Interviewer: The target is a rhodanese domain-containing protein from Ophiocordyceps australis.

Target sequence: MSAVAHSKPGTPAWKSMPEPQASCHRLEAADVVQLLESHASLGPHSSHRSFLIVDVRGVEWGGGAVATSINLPAHTLYQTRGAVYQLCKQAGVSTIIFYCDGSSGQSQTCAGWMQDYMDALGDGSITAAVLKGGIRSWQRTYGRRMMDCYDGKFWAERSS

Starting binder: MSERELIDIWLEEADRNIDRYDKVFPGAPISDPFVRFYIEIKIAWLKFLLERVDSGEFPEDKEEIKKEIEELLERYEKKLR

Backbone model:
């Protein structure tokens, strides 16, 4: 799935991003839940956290987000990879987990871009990965318990 | 989609989501590394866009687009002070 390589009419060249080369691991949702539960057992204000979960949905996200995730829309990621890397290094993050609606393309592309960046630096201390199934599978399986800003009405309307 | 429409979408996202960190990290202070991470990445993106506008890549509406980006940057940077 090429994010770019050939631009649509009206898209400037600098907005056309290369296709990533890295093939990032797809983490099962249960493994990500284990990460969240293990971190929670250390206390609510532990400053040491080995993972970061990134929601790459671009337009207004709805229905809530995976617990503790931050939103970095896919269109902002390629040009900011250096800042993402530096902040992850400073925070002690070793795994960056990307997701989108179904994690079938957009999050794989973002994870690949991030991994390519770190590979080009020769830094193997951080790995990019994808949350298999995205937010749709996550909310269906875990619902409110494992989400921030959960909105049940949003999901009820989308399932009808 | 035109270049102007694309920029409008990106600036609208930045405008609508300047305070999203409060929803994602409720109760976390501004000194929290992940809160600062969120804000700093958005600033980096807006600065990149401003450089593209200053380089002349958007000659139509340049002054208007630049003003919008600068206003957003000021709002985001104020969060860090």
């Amino acid at each position: 799935m090429s994010a770019v390589a050939h631009s649509k009419p009206g898209t400037p060249a600098w907005k056309s991003m290369p296709e990533p080369q890295a093939s990032c691991h797809r983490l099962e949702a249960a493994d990500v839940v284990q990460l969240l539960e293990s971190h929670a057992s250390l206390g609510p204000h532990s400053s040491h956290r080995s993972f970061l979960i990134v929601d790459v949905r671009g337009v207004e996200w709805g229905g809530g987000a995976v617990a503790t995730s931050i939103n970095l829309p896919a269109h902002t990621l390629y040009q900011t990879r250096g800042a993402v890397y530096q902040l992850c290094k400073q925070a002690g993050v070793s795994t960056i987990i990307f997701y989108c609606d179904g994690s079938s393309g957009q999050s794989q592309t973002c994870a690949g871009w991030m991994q390519d960046y770190m590979d080009a630096l020769g830094d193997g201390s951080i790995t990019a990965a994808v949350l298999k199934g995205g937010i749709r599978s996550w909310q269906r399986t875990y619902g409110r318990r494992m989400m921030d800003c959960y909105d049940g009405k949003f999901w009820a309307e989308r399932s009808s | 989609m035109s270049e102007r429409e694309l920029i409008d979408i990106w600036l609208e996202e930045a405008d609508r989501n300047i305070d999203r960190y409060d929803k994602v990290f409720p109760g976390a202070p501004i000194s929290d590394p992940f809160v600062r991470f969120y804000i700093e990445i958005k600033i980096a993106w807006l600065k990149f866009l401003l450089e593209r506008v200053d380089s002349g890549e958007f000659p139509e509406d340049k002054e208007e687009i630049k003003k919008e980006i600068e206003e957003l940057l000021e709002r985001y940077e104020k969060k860090l002070r």

All structures and binding effects here are predicted by computation, not measured in a laboratory.

In the starting binder, Leu6 on the first helix has no steady target contact. Does L6I strengthen binding?

Designer: No, predicted binding stays about the same. Ile6 finds no lasting partner either, though the binder shifts and its Arg52 leaves target Trp14. The starting design remains our template.

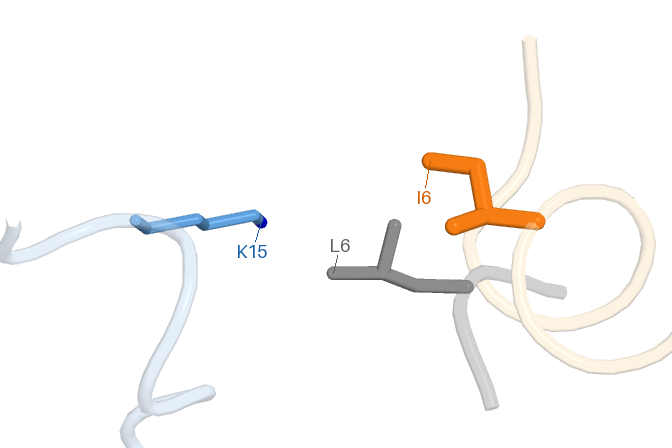
L6I beside target Lys15, with the old side chain gray, the new one orange and target residues blue. The close-ups each come from a single predicted structure, whose polar contacts are dashed; a bond that most other predictions lack is treated as absent in the text.

Interviewer: Binder Arg52, on the second helix, rests against target Trp14. Is R52E tolerated without loss of affinity?

Designer: Yes, and predicted affinity even improves. Glu52 touches target Ala13 and Trp14 and hydrogen-bonds to the Ala13 backbone, while binder Ile7 and Phe48 gain contacts there. A carboxylate can accept a backbone hydrogen bond, which may help seat this end. This mutant becomes the template.

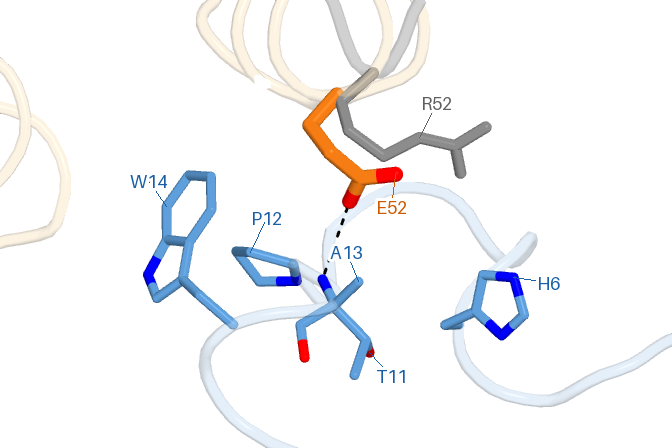
R52E with target Pro12, Ala13 and Trp14.

Interviewer: Next, I41L and E52L. Binder Ile41, in the second helix, sits against target Leu72, Thr80, Ala83 and Val84, and Glu52 makes that backbone bond. How does this mutant compare with the template?

Designer: It is predicted to bind worse. The binder shifts, Leu41 meets only target Val84 and Leu87, and Leu52 keeps Trp14 but cannot make the hydrogen bond. Either mutation could be responsible, and neither is kept.

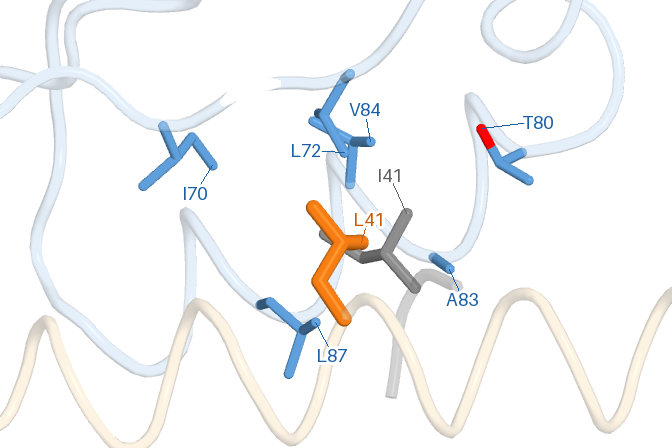
I41L among target Leu72, Thr80, Ala83, Val84 and Leu87.

Interviewer: On the binder's first helix, Leu6 now grazes target Trp14. Arg20 touches target Trp61 and hydrogen-bonds to Asn71, close to Arg57. Do L6E and R20H together improve or worsen binding?

Designer: They improve it in the prediction. Glu6 hydrogen-bonds to target Trp14 and forms a salt bridge with Lys15, which binder Glu3 gives up. His20 keeps target Trp61 and loses Asn71, but no longer puts a full positive charge near Arg57. Better charge matching at either site could explain the gain. Both join the template.

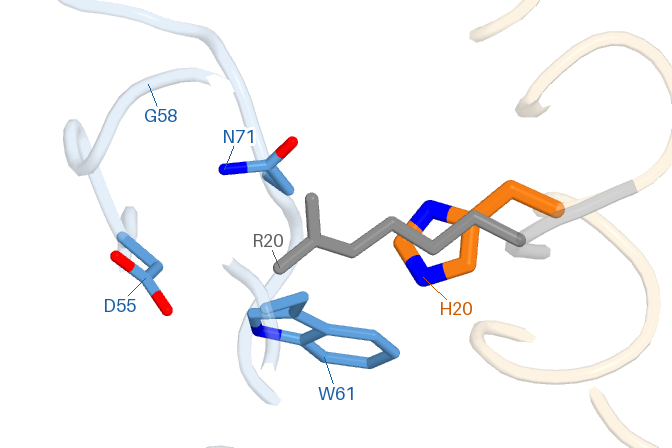
R20H with target Trp61 and Asn71.

Interviewer: Binder Ile7 touches target Trp14, and Phe48, on the second helix, touches target Ala13 and Gln79. How would you characterise I7V with F48W?

Designer: Neutral: predicted binding is essentially unaltered. Val7 still reaches target Trp14, and the larger Trp48 adds it to the old partners. The extra contact brings no net benefit in this pairing, so the template stands.

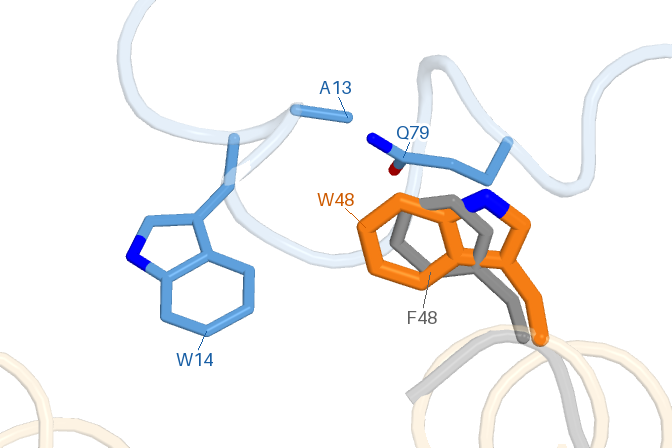
F48W with target Ala13, Trp14 and Gln79.

Interviewer: In this template, binder Ile41 nestles among target Leu72, Thr80, Ala83, Val84 and Leu87. Does I41L alone strengthen binding?

Designer: No, predicted binding gets weaker. Leu41 loses target Thr80, and binder Phe34 and Phe37 lose contacts nearby. Leucine is similarly hydrophobic but branches farther from the backbone, so this patch probably prefers isoleucine's shape. Ile41 stays.

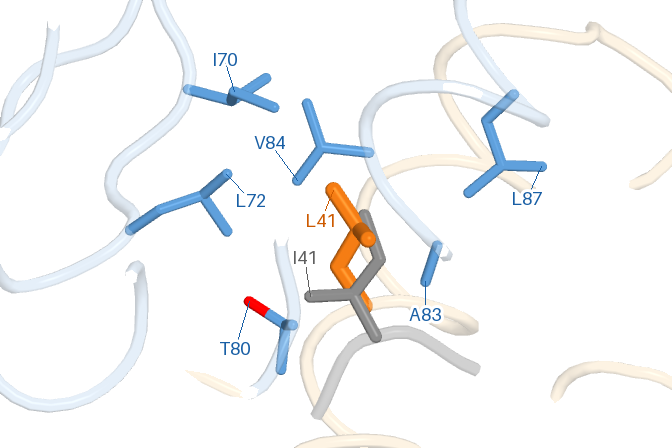
I41L with target Leu72, Thr80, Ala83, Val84 and Leu87.

Interviewer: Along the binder's second helix, Trp45 lies against target His75, Thr76 and Gln79, and Phe48 against Ala13 and Gln79. Are W45Y and F48K tolerated together?

Designer: No, much of the predicted affinity is lost. The binder shifts, leaving Tyr45 on target Thr76 and Thr80, and Lys48 on Gln79 alone. Shrinking one ring system and replacing the other with a charged chain probably weakens the packing, though I cannot divide the blame. Both are dropped.

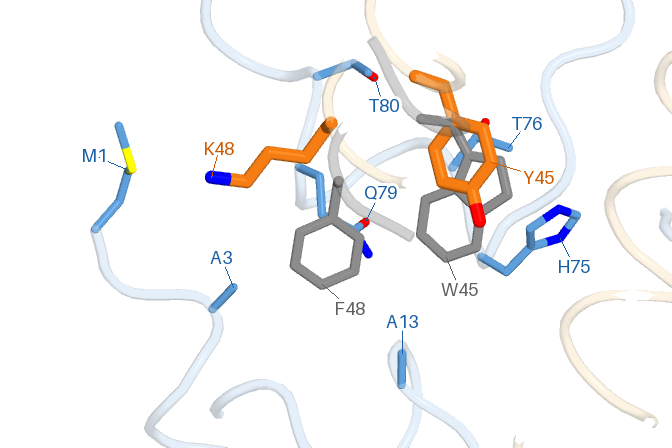
W45Y and F48K with target Ala13, His75, Thr76, Gln79 and Thr80.

Interviewer: Binder Glu3, at the start of the first helix, touches target Pro12 and Trp14. Leu49, on the second, also touches Trp14. Following E3K and L49N, how does the binder compare?

Designer: It is predicted to bind far worse than the template, which stays. Neither new residue holds a steady contact, and the binder shifts. Its Ile7 and Trp10 leave target Trp14, and the Glu6 salt bridge breaks. Together, the charge reversal and the polar asparagine seem to unsettle the whole cluster around that tryptophan.

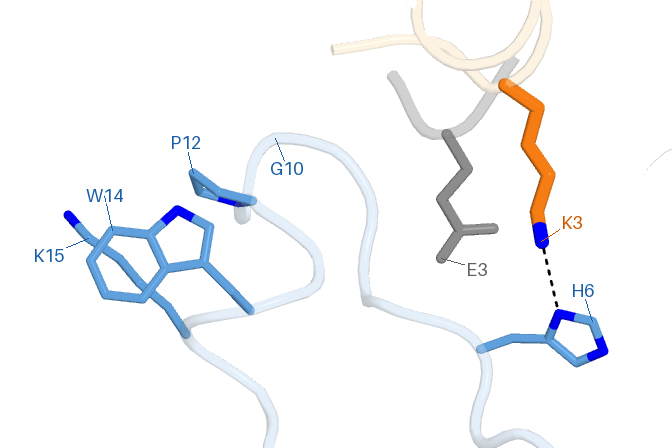
E3K with target Pro12, Trp14 and Lys15.

Interviewer: Back to binder Trp45, against target His75, Thr76 and Gln79. Can you tell me whether W45G improves or worsens binding?

Designer: It worsens predicted binding greatly. Gly45 merely brushes target Thr80, and new contacts from binder Trp10 and Glu13 do not compensate. The broad indole ring probably supplies important packing, and glycine may also loosen the helix. Trp45 stays.

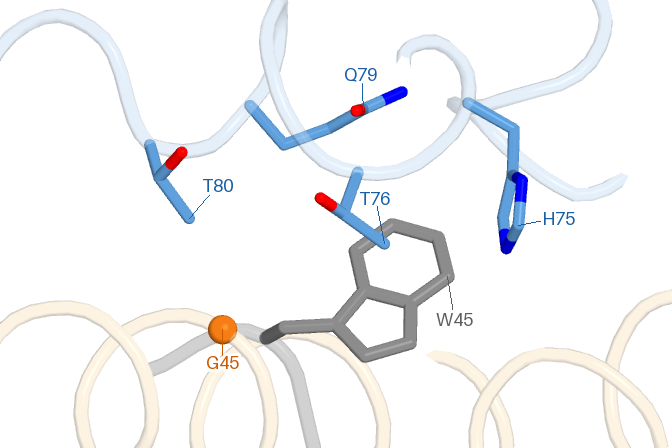
W45G with target His75, Thr76, Gln79 and Thr80.

Interviewer: Binder Lys23, late in the first helix, only skims target Cys149. What is the effect of K23S?

Designer: Unfavourable: predicted binding suffers. Ser23 faintly touches target Asp148 and Cys149, while binder Glu13 loses target Val59. Such light contacts don't readily explain the loss, though serine does support helices less well. We keep Lys23.

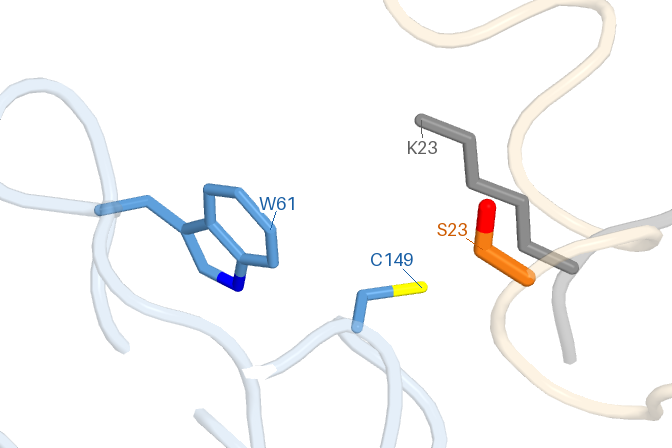
K23S with target Trp61 and Cys149.

Interviewer: Binder Phe48 touches target Ala13 and Gln79. Does F48Y strengthen binding?

Designer: No, predicted binding stays about the same. Tyr48 keeps target Gln79 but loses Ala13. The ring appears to suffice, with no evident gain from the hydroxyl, so the template is unchanged.

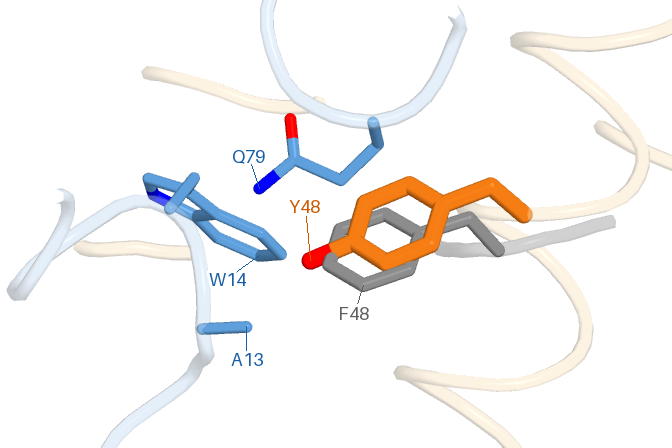
F48Y with target Ala13, Trp14 and Gln79.

Interviewer: Binder Phe37, early in the second helix, presses on target Gln86, Leu87 and Gln90, while Phe48 meets Ala13 and Gln79. Is F37G with F48W tolerated?

Designer: Yes, and predicted affinity improves greatly. Gly37 hardly reaches target Leu87, but binder Pro33 now settles against target Gln90 and Ala91. Trp48 adds target Trp14, while Glu52 loses its backbone bond. Removing the bulky ring may let the helix sit closer. F48W was neutral alongside I7V, but neither of these mutations appears alone, so the gain belongs to the pair. This is the new template.

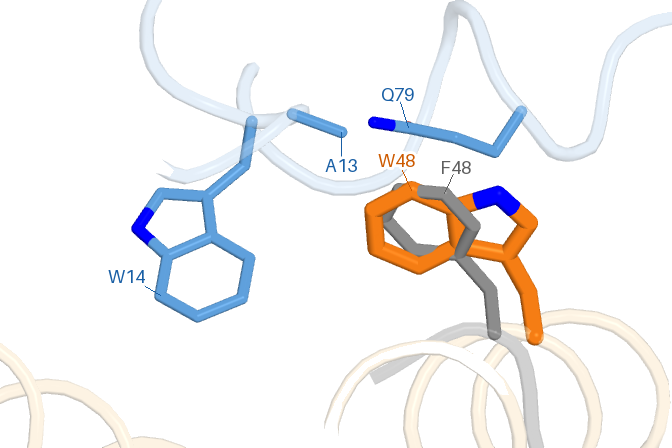
F48W with target Ala13, Trp14 and Gln79.

Interviewer: Binder Glu13, midway along the first helix, touches target Val59, and Phe58, in a loop, has no steady target partner. Following E13D and F58G, how does binding compare?

Designer: It is predicted to be comparable. The shorter Asp13 still reaches target Val59, and Gly58 stays out of contact. The interface is apparently little disturbed, and neither mutation is adopted.

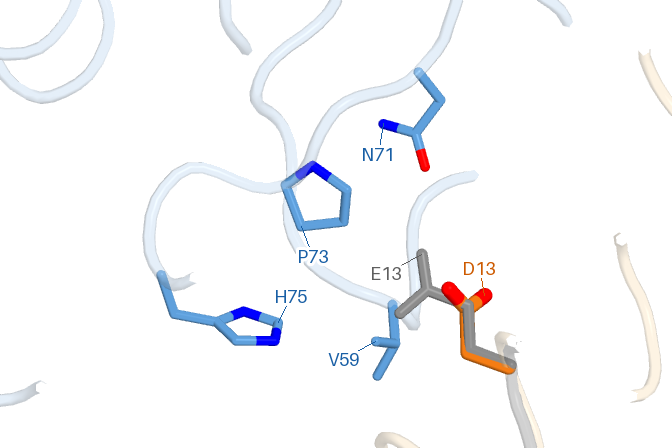
E13D with target Val59, Asn71, Pro73 and His75.

Interviewer: Binder Val24 ends the first helix against target Thr68 and Ser69, and Asp32, in the following loop, grazes target Ser47. Do V24I and D32Y improve or worsen binding?

Designer: Neither; the prediction looks neutral. Ile24 adds target Ile70, and Tyr32 and binder Ala28 reach target His45. These contacts may be too peripheral to matter, so the template stays.

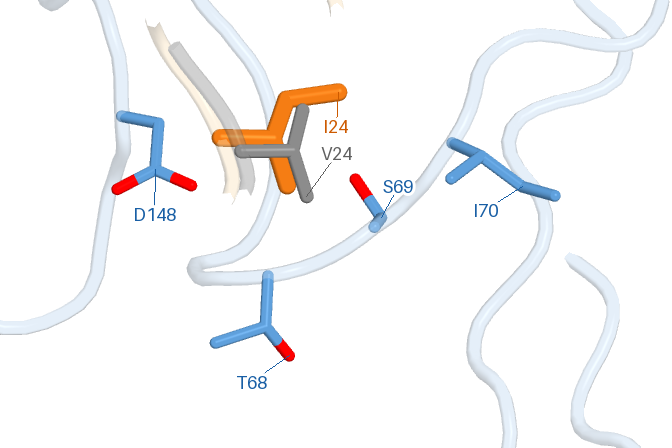
V24I with target Thr68, Ser69 and Ile70.

Interviewer: In that same loop, binder Phe25 rests on target Arg49 and Ile70. How would you characterise F25Y?

Designer: Neutral, with predicted binding about level. Tyr25 keeps both partners and hydrogen-bonds to the backbone of target Thr68. That bond may simply replace one with water, giving little net gain. Phe25 remains.

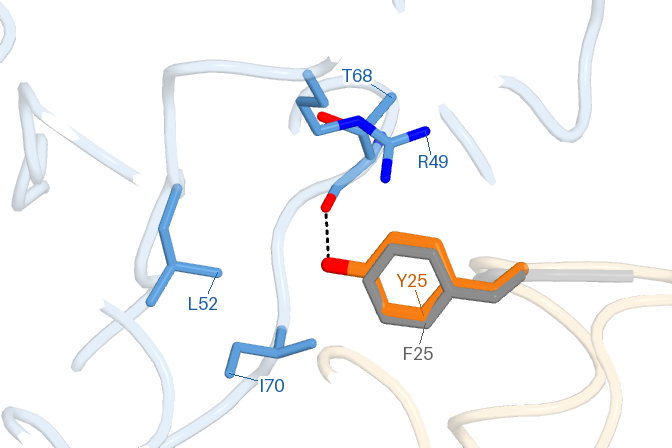
F25Y with target Arg49, Thr68 and Ile70.

Interviewer: Binder Leu49 touches target Trp14, while Phe58 has no steady contact. Do L49I and F58V strengthen binding?

Designer: No, predicted binding is about the same, and neither is kept. Val58 finds no partner, binder Ile49 and Ile7 lose target Trp14, and the Glu6 salt bridge goes. Those particular contacts seem dispensable here, so their loss alone may not explain the earlier E3K and L49N result.

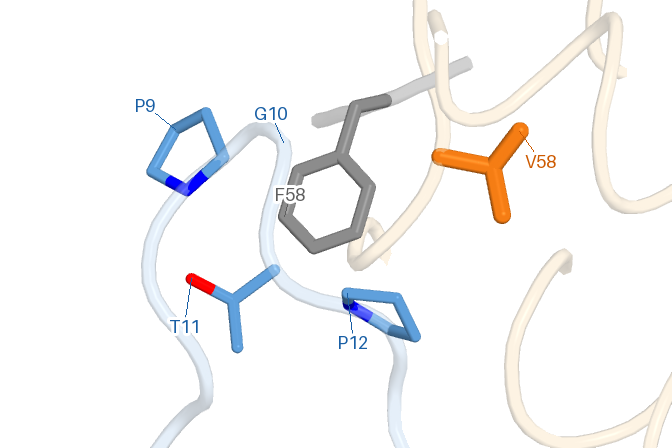
F58V with target Pro9, Gly10, Thr11 and Pro12.

Interviewer: Binder Glu3 touches target Pro12 and Trp14, and Glu6 bonds with target Trp14 and Lys15. Are E3R and E6A tolerated together?

Designer: Yes, with predicted affinity essentially unchanged. Arg3 still lies against target Trp14, while Ala6 only brushes it and cannot form the salt bridge. Neither acid appears essential in this template, perhaps because water competes for such charge pairs. The template stands.

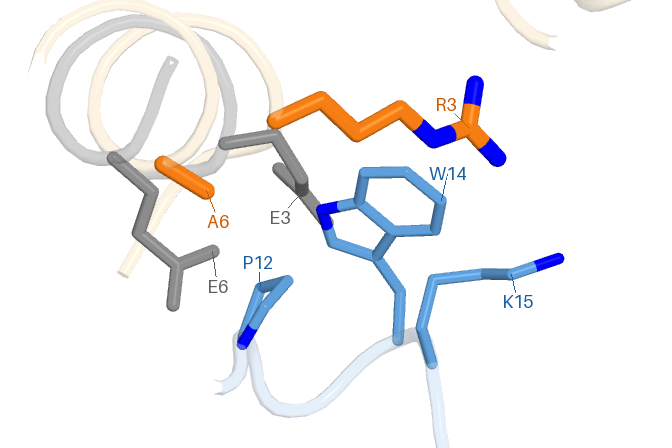
E3R and E6A with target Pro12, Trp14 and Lys15.

Interviewer: Binder Lys23 skims target Cys149, and Tyr38, on the second helix, touches target Ile70. Following K23E and Y38W, how does the mutant compare?

Designer: It is predicted to bind comparably, so neither is adopted. Glu23 rests against target Cys149, and Trp38 keeps Ile70. Either ring seems to serve at 38. Given the serine result, length or helix preference may matter more than charge at 23.

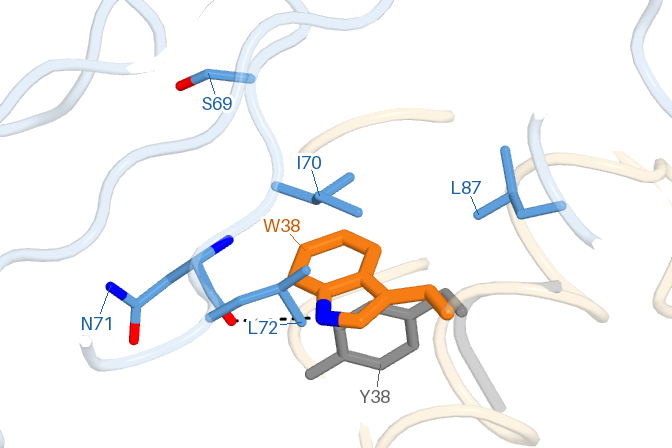
Y38W with target Ser69, Ile70 and Asn71.

Interviewer: Which design comes out best overall?

Designer: The template carrying L6E, R20H, F37G, F48W and R52E. It is predicted to bind far better than the start, with a confidently modelled interface.

Final binder: MSEREEIDIWLEEADRNIDHYDKVFPGAPISDPFVRGYIEIKIAWLKWLLEEVDSGEFPEDKEEIKKEIEELLERYEKKLR

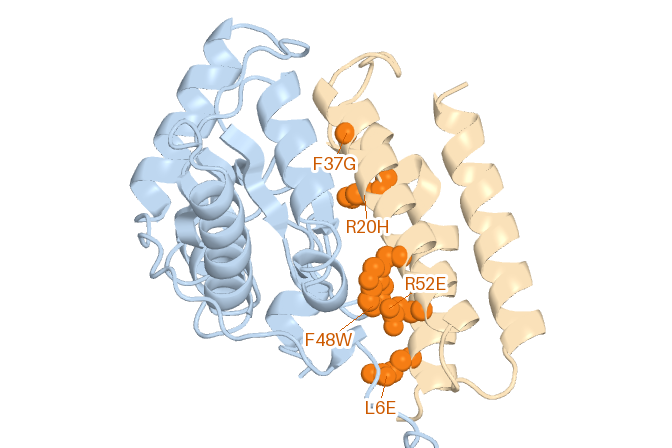
The final complex, with the target pale blue, the binder pale orange and side chains that differ from the start as orange spheres.

Interviewer: What does this target want from a binder?

Designer: The predictions favor a well-fitted, largely hydrophobic face on the second helix. The clearest preferences are isoleucine at binder position 41, against the target patch around Leu72, Val84 and Leu87, and tryptophan at 45, over target His75, Thr76 and Gln79. They also favor glycine at 37 paired with tryptophan at 48, with binder Pro33 and Phe34 lying against the target around Ala91.

Target Trp14 gathers binder Ile7, Trp10, Trp48 and Leu49, although some of those contacts can lapse. Glutamate is favored over arginine at binder position 52, and Glu6 with His20 over the original pair, but neither the backbone bond nor the salt bridge looks indispensable. Binder positions 13, 24, 25, 32, 38 and 58 accept the alternatives tried, without gain.

The predictions argue against leucine at 41, glycine at 45 and serine at 23, and against combining W45Y with F48K or E3K with L49N. Overall, they favor fit at the centre of the interface over extra contacts at its edges.